Substitutions in a nanobody against a HesB/YadR/YfhF-family protein

The target was a HesB/YadR/YfhF-family protein from Actinomycetes.

Target sequence: MLTISESAAEVIKLVLVGGDSSEGSGLRIAPAGDGLQASIASAPEATDQVVEASGIRVFLEEQVAQLLDDKTLDAERDANGELALAVRD

Starting nanobody, numbered sequentially along the chain: QVQLVESGGGLVRTGGSLRLSCAASGSISSLYESKWYRQAPGLQREWIATILNNVNKRYASSVEGRFTGSRENEETVYLYLNNLEPEDTAVYYCEVTELLTRRSYWGQGTQVTVSS

Every structure and binding effect described here was computed rather than measured.

Trial 1. Ser30Trp replaced a CDR1 serine that only grazed target Ala38, Ser39 and Ile40, while Leu52Gly removed a CDR2 side chain resting on target Val15. The pair greatly underperformed the starting design in silico and was discarded. No reliable complex emerged, so added bulk and lost packing could not be separated as causes.

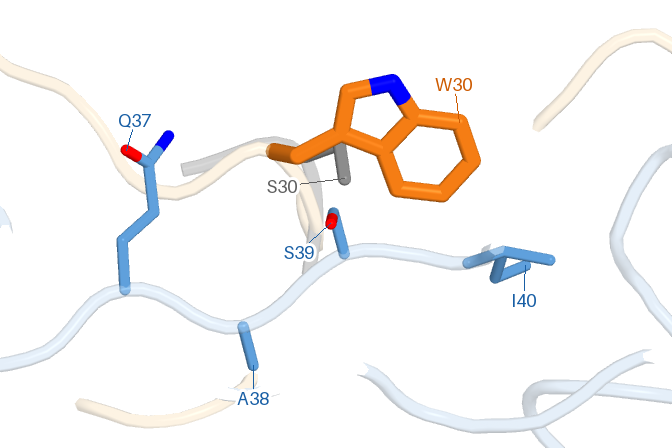
Ser30Trp beside target Gln37 to Ile40, with the old side chain gray, the new one orange and target residues blue. Each close-up shows one of several predicted models, with close polar atoms joined by dashes; the discussion ignores those that don't recur across predictions.

Trial 2. Arg58Leu changed a CDR2 arginine that hydrogen-bonded to the backbone of target Asn80. Predicted affinity fell sharply, and the starting design was retained. The variant could not be placed with confidence. Leucine's side chain cannot donate a hydrogen bond, which may have mattered beside this polar loop.

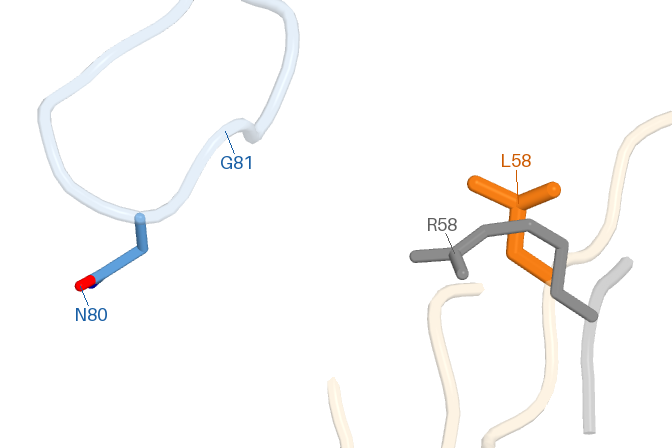
Arg58Leu near target Asn80 and Gly81.

Trial 3. Leu100Pro altered a CDR3 leucine lying against target strand residues Leu36, Gln37 and Ala38. It was computed to be highly unfavorable and was dropped. The binding mode became uncertain, plausibly because proline both offers less nonpolar reach and restricts the loop's backbone.

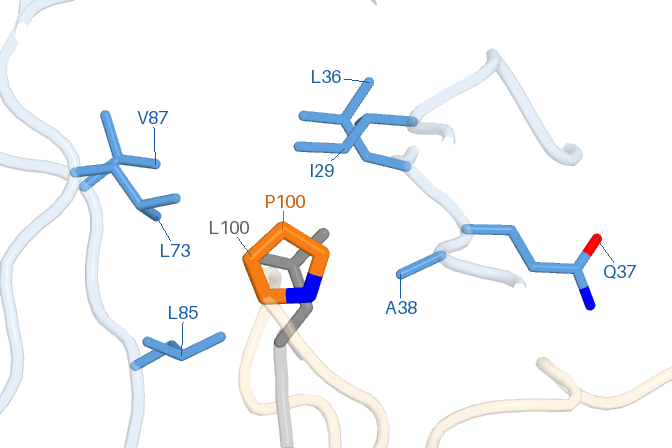
Leu100Pro among target Ile29, Leu36, Gln37, Ala38 and Leu85.

Trial 4. Glu33Asn exchanged a CDR1 glutamate that hydrogen-bonded to the backbone of target Leu83. The variant outperformed the starting design in silico and became the running best. Asn33 kept that bond. Binder Leu31 gained packing on target Ser39 and Ile40, and binder Lys35 switched its salt bridge from target Glu82 to Asp78, although some packing was lost elsewhere. Removing a negative charge near target Glu82 probably helped.

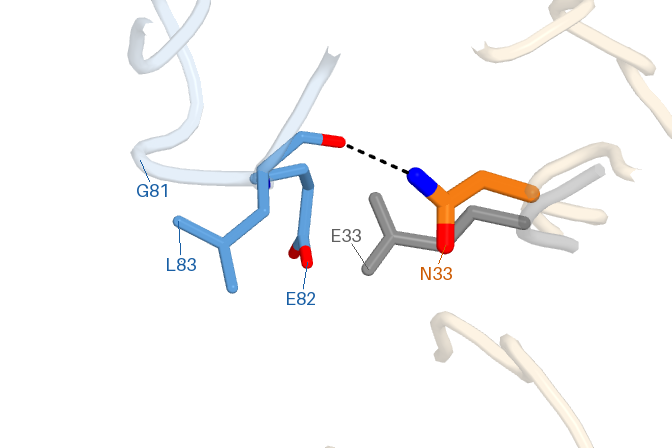
Glu33Asn beside target Gly81, Glu82 and Leu83.

Trial 5. Leu31Ile was combined with Asn53Thr. In CDR1, Leu31 had nestled among target Val15, Leu27, Ala38, Ser39 and Ile40, while Asn53 in CDR2 had rested on target Gly18. This variant was expected to be a much weaker binder and was set aside. It gave no dependable pose. Both new residues branch close to the backbone, which might have spoiled the fit at either site.

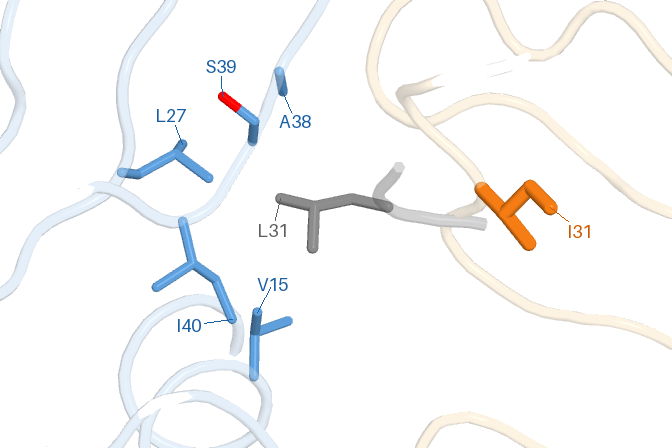
Leu31Ile, overlaid on the earlier design's pose, near target Val15, Leu27 and Ala38 to Ile40.

Trial 6. Asn56Tyr replaced a CDR2 asparagine that hydrogen-bonded to the backbone of target Leu14. Predicted affinity rose, making this the running best. Tyr56 gave up that bond and packed against target Leu83. Covering a nonpolar side chain with an aromatic ring was apparently worth more than the polar contact.

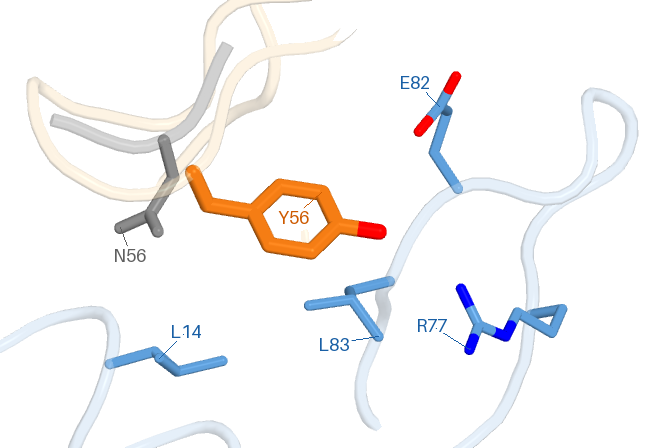
Asn56Tyr near target Leu14, Arg77, Glu82 and Leu83.

Trial 7. Arg102Asp reversed the charge of a CDR3 residue that formed a salt bridge with target Glu76 and leaned on Ala84. The substitution was computed to be strongly unfavorable and was not kept. Asp102 made no lasting contact with the target. It was probably too short to reach, and its charge would be repelled by this acidic strand.

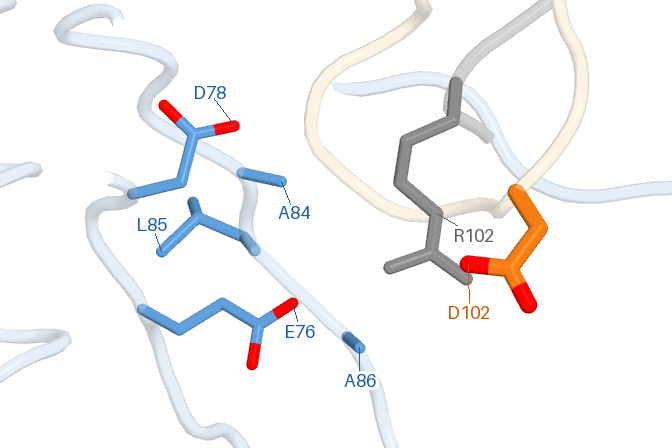
Arg102Asp near target Glu76, Asp78 and Ala84 to Ala86.

Trial 8. Ser30Arg and Thr101Ser changed two peripheral residues: Ser30 in CDR1 had brushed target Ala38 and Ser39, and Thr101 in CDR3 had skimmed target Leu36. Together they outperformed the running best in silico, and both were carried forward. Arg30 found no stable partner, and Ser101 still only grazed target Leu36. Elsewhere, binder Lys35 regained its salt bridge with target Glu82 and framework Trp47 met target Asn80, while other contacts faded. The substituted residues' own contacts did not explain the gain.

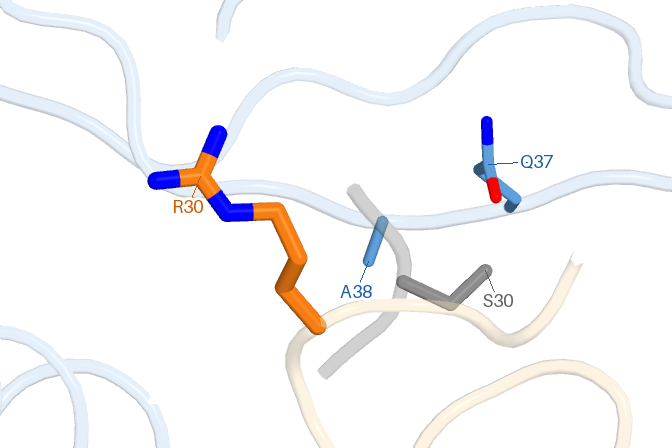
Ser30Arg near target Gln37 and Ala38.

Trial 9. Lys35Arg was paired with Leu99Val. Lys35 in CDR1 had formed salt bridges with target Asp78 and Glu82. Leu99 in CDR3 had packed along target Leu83, Ala84 and Leu85, with a backbone-to-backbone hydrogen bond to Leu85. Predicted affinity fell steeply, so neither was adopted. No trustworthy pose was found. Arginine's larger head group or valine's shorter reach could each have been responsible.

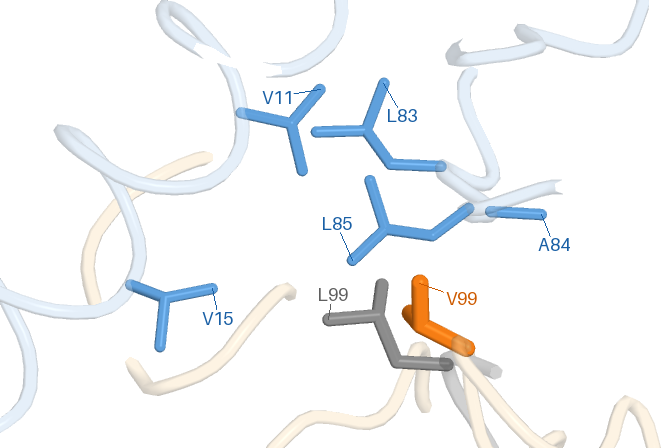
Leu99Val, overlaid on the earlier design's pose, near target Val11, Val15 and Leu83 to Leu85.

Trial 10. Asn33Met and Leu99Phe were introduced together. Asn33 had touched target Glu82 and bonded to the Leu83 backbone, while Leu99 had lain along target Leu83 to Leu85. The variant underperformed by a wide margin in silico and was rejected. Met33 lost the hydrogen bond and made only glancing contact. Phe99 reached target Val11 and Val15 but lost Leu83, Ala84 and the backbone bond to Leu85. A looser hold on this strand was a likely cause, though the substitutions' shares were unknown.

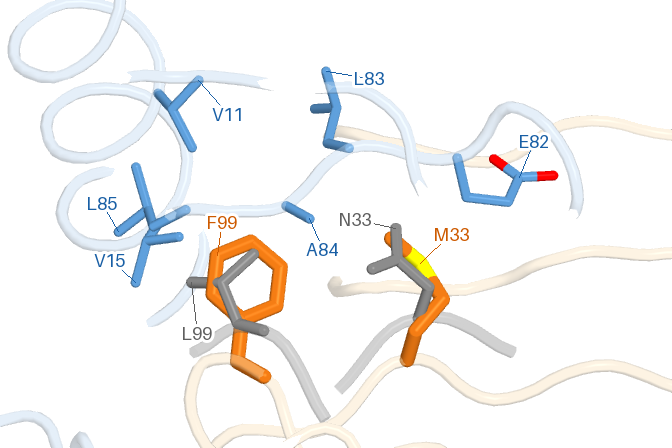
Asn33Met and Leu99Phe near target Val11, Val15 and Glu82 to Leu85.

Trial 11. Val55Gly removed a CDR2 side chain that sat on target Val17 and Gly18. The result was expected to be a far weaker binder, so valine stayed. Gly55 had no persistent contact, the pose shifted, and binder Lys35 lost its salt bridge with target Asp78. Valine may have braced the nanobody against the end of the target helix.

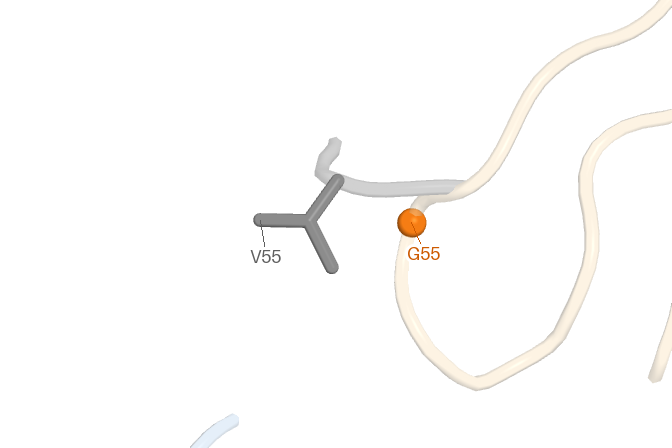
Val55Gly, with the old binder overlaid on the new pose and no target residue near enough to draw.

Trial 12. Leu99Phe was made alone, again replacing the leucine along target Leu83 to Leu85. It was computed to be very unfavorable and was discarded. Phe99 kept the backbone bond to target Leu85 and reached Val11 and Val15, but left Leu83. Binder Asn33, Lys35 and Trp47 also lost contacts with target Glu82 or Asn80. The rigid ring seemed to gain helix contacts at the expense of the neighboring fit.

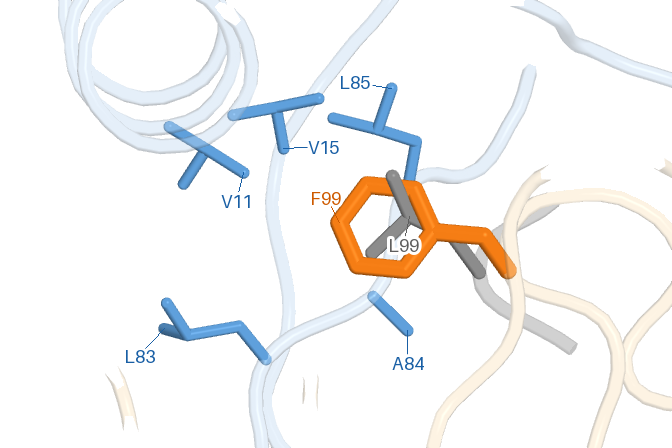
Leu99Phe between target Val11, Val15 and Leu83 to Leu85.

Trial 13. Asn33Glu restored the original glutamate where asparagine had touched target Glu82 and bonded to the Leu83 backbone. Predicted affinity fell markedly, and Asn33 was retained. The complex could no longer be modelled confidently. Together with trial 4, this suggested that a negative charge was unwelcome beside target Glu82.

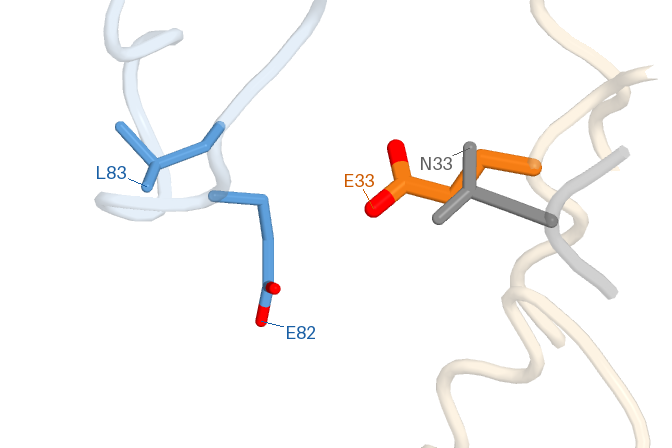
Asn33Glu beside target Glu82 and Leu83.

Trial 14. Leu31Met and Leu99Met changed the leucines that packed, respectively, on target Val15 and Ala38 to Ile40, and on target Leu83 to Leu85. The variant was expected to be a stronger binder and took over as the running best. Met31 added target Leu27 to its contacts. Met99 reached target Val11 and Val15 while keeping Leu83, Ala84 and the backbone bond to Leu85. Binder Arg30 now hydrogen-bonded to target Asp20 and Ser21, though binder Ser29 lost its bond to target Ala38. Flexible, unbranched side chains probably fitted these nonpolar sites well, but neither substitution was tested alone.

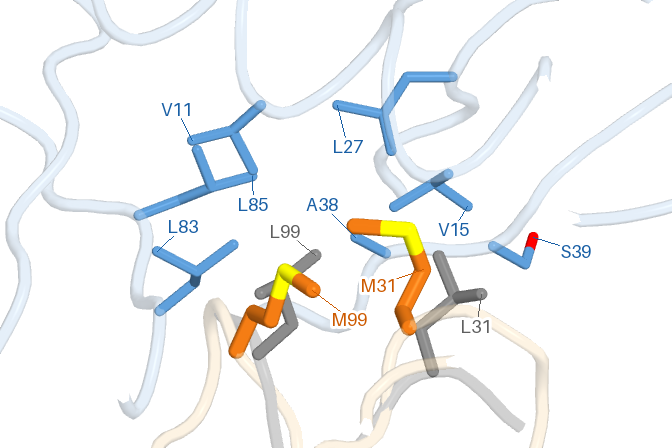
Leu31Met and Leu99Met among target Val11, Val15, Leu27, Ala38, Leu83 and Leu85.

Trial 15. Arg58Tyr was combined with Met99Thr. Arg58 now sat near the like-charged target Arg77, while Met99 spanned target Val11, Val15, Leu83 and Ala84. In silico, the pair heavily underperformed the running best, and it was dropped. Tyr58 made no consistent contact. Thr99 only packed on target Leu85, without the backbone bond, and binder Arg102 lost its salt bridge with target Glu76. Threonine was plausibly too small and polar, though Tyr58 may have contributed.

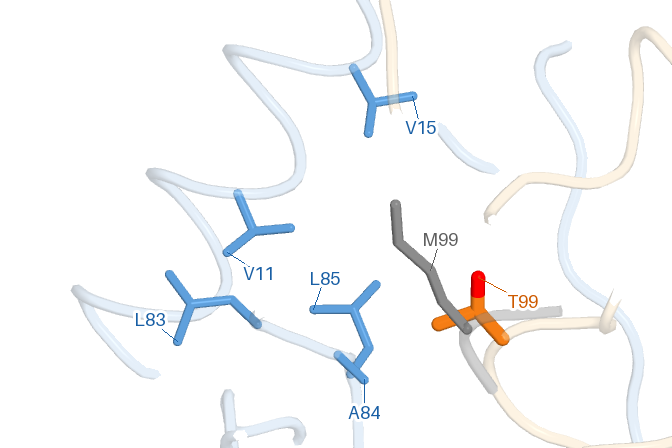
Met99Thr near target Val11, Val15 and Leu83 to Leu85.

Trial 16. Asn33Tyr put a ring where asparagine had packed on target Glu82 and Leu83 and bonded to the Leu83 backbone. This was computed to be severely unfavorable and was not carried forward. Tyr33 touched only target Glu82, and binder Arg30 lost its bonds to target Asp20 and Ser21. The site appeared to need a compact, neutral hydrogen-bonding group.

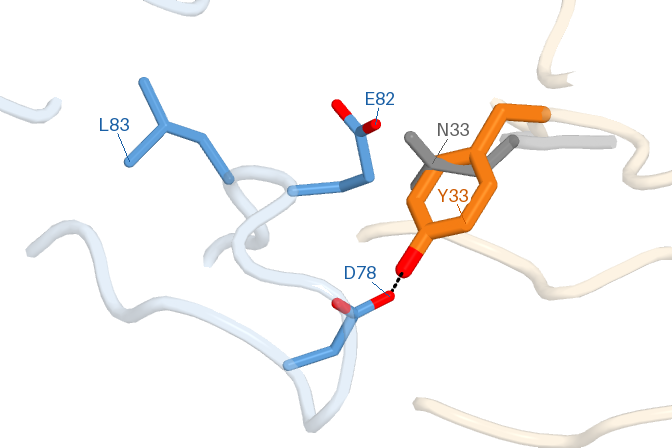
Asn33Tyr near target Asp78, Glu82 and Leu83.

Trial 17. Met31His accompanied Leu100Trp. Met31 had filled the space among target Val15, Leu27 and Ala38 to Ile40, and Leu100 had packed on target Ile29, Leu36 to Ala38 and Leu85. Predicted affinity fell a long way, leaving the running best unchanged. No convincing pose resulted. Polar histidine or bulky tryptophan may have been a poor match for these largely nonpolar sites.

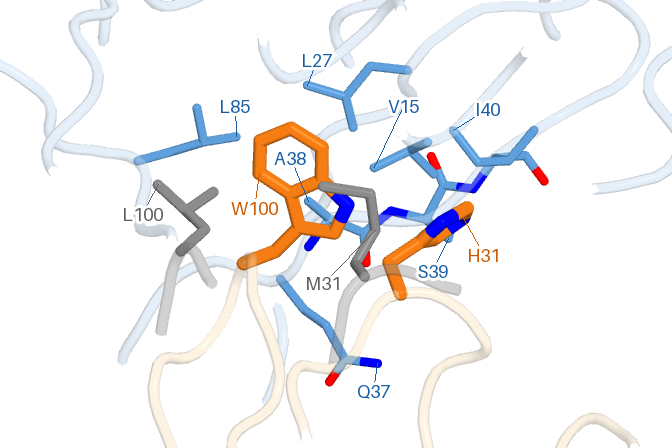
Met31His and Leu100Trp, overlaid on the earlier design's pose, near target Val15, Leu27, Gln37 to Ile40 and Leu85.

Trial 18. Arg30Met replaced an arginine that hydrogen-bonded to target Ser21 and the backbones of Val15, Leu16 and Asp20, and packed on Gly19 and Ile40. The variant was expected to be a much weaker binder, so Arg30 stayed. Met30 only rested on target Gly19, and binder Lys35 lost its salt bridge with target Asp78. Methionine has similar length but lacks the donors that probably let arginine cap the end of the target helix.

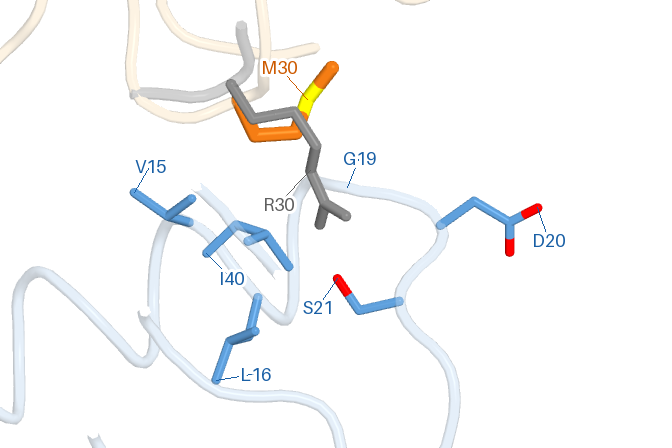
Arg30Met near target Val15, Leu16, Gly19 to Ser21 and Ile40.

The best design overall came from trial 14 and carried Ser30Arg, Leu31Met, Glu33Asn, Asn56Tyr, Leu99Met and Thr101Ser. Its interface was modelled with confidence, and it greatly outperformed the starting nanobody in silico.

Final sequence: QVQLVESGGGLVRTGGSLRLSCAASGSISRMYNSKWYRQAPGLQREWIATILNNVYKRYASSVEGRFTGSRENEETVYLYLNNLEPEDTAVYYCEVTEMLSRRSYWGQGTQVTVSS

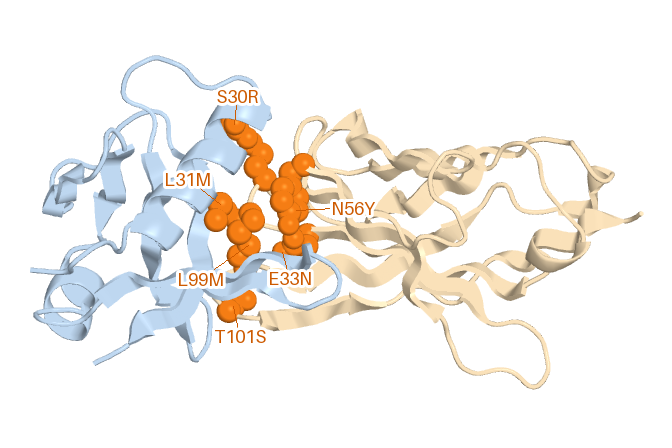
The final complex, with the target pale blue, the binder pale orange and side chains that differ from the start as orange spheres.

Against this target, the predictions favored flexible aliphatic side chains in the center of the interface. Binder Met31, Met99 and Leu100 covered a nonpolar surface including target Val11, Val15, Leu27, Ile29, Leu83 and Leu85, with Met99 also bonding to the Leu85 backbone. Toward the edge, binder Tyr56 covered target Leu14 and Leu83, and binder Val55 rested on target Gly18.

Around this core, the predictions favored hydrogen-bond donors and positive charges: binder Arg30 at the end of the target helix, a compact, neutral Asn33 at the backbone of target Leu83, Lys35 by target Asp78 and Glu82, and Arg102 by target Glu76.

They disfavored acidic residues at binder positions 33 and 102, rings at 33 and 99, proline at 100, glycine at 55, and the loss of arginine at 30 or 58. Variants with isoleucine or histidine at 31, valine or threonine at 99, or tryptophan at 100 also fared poorly in silico, but each carried a second substitution, so those cautions were less certain.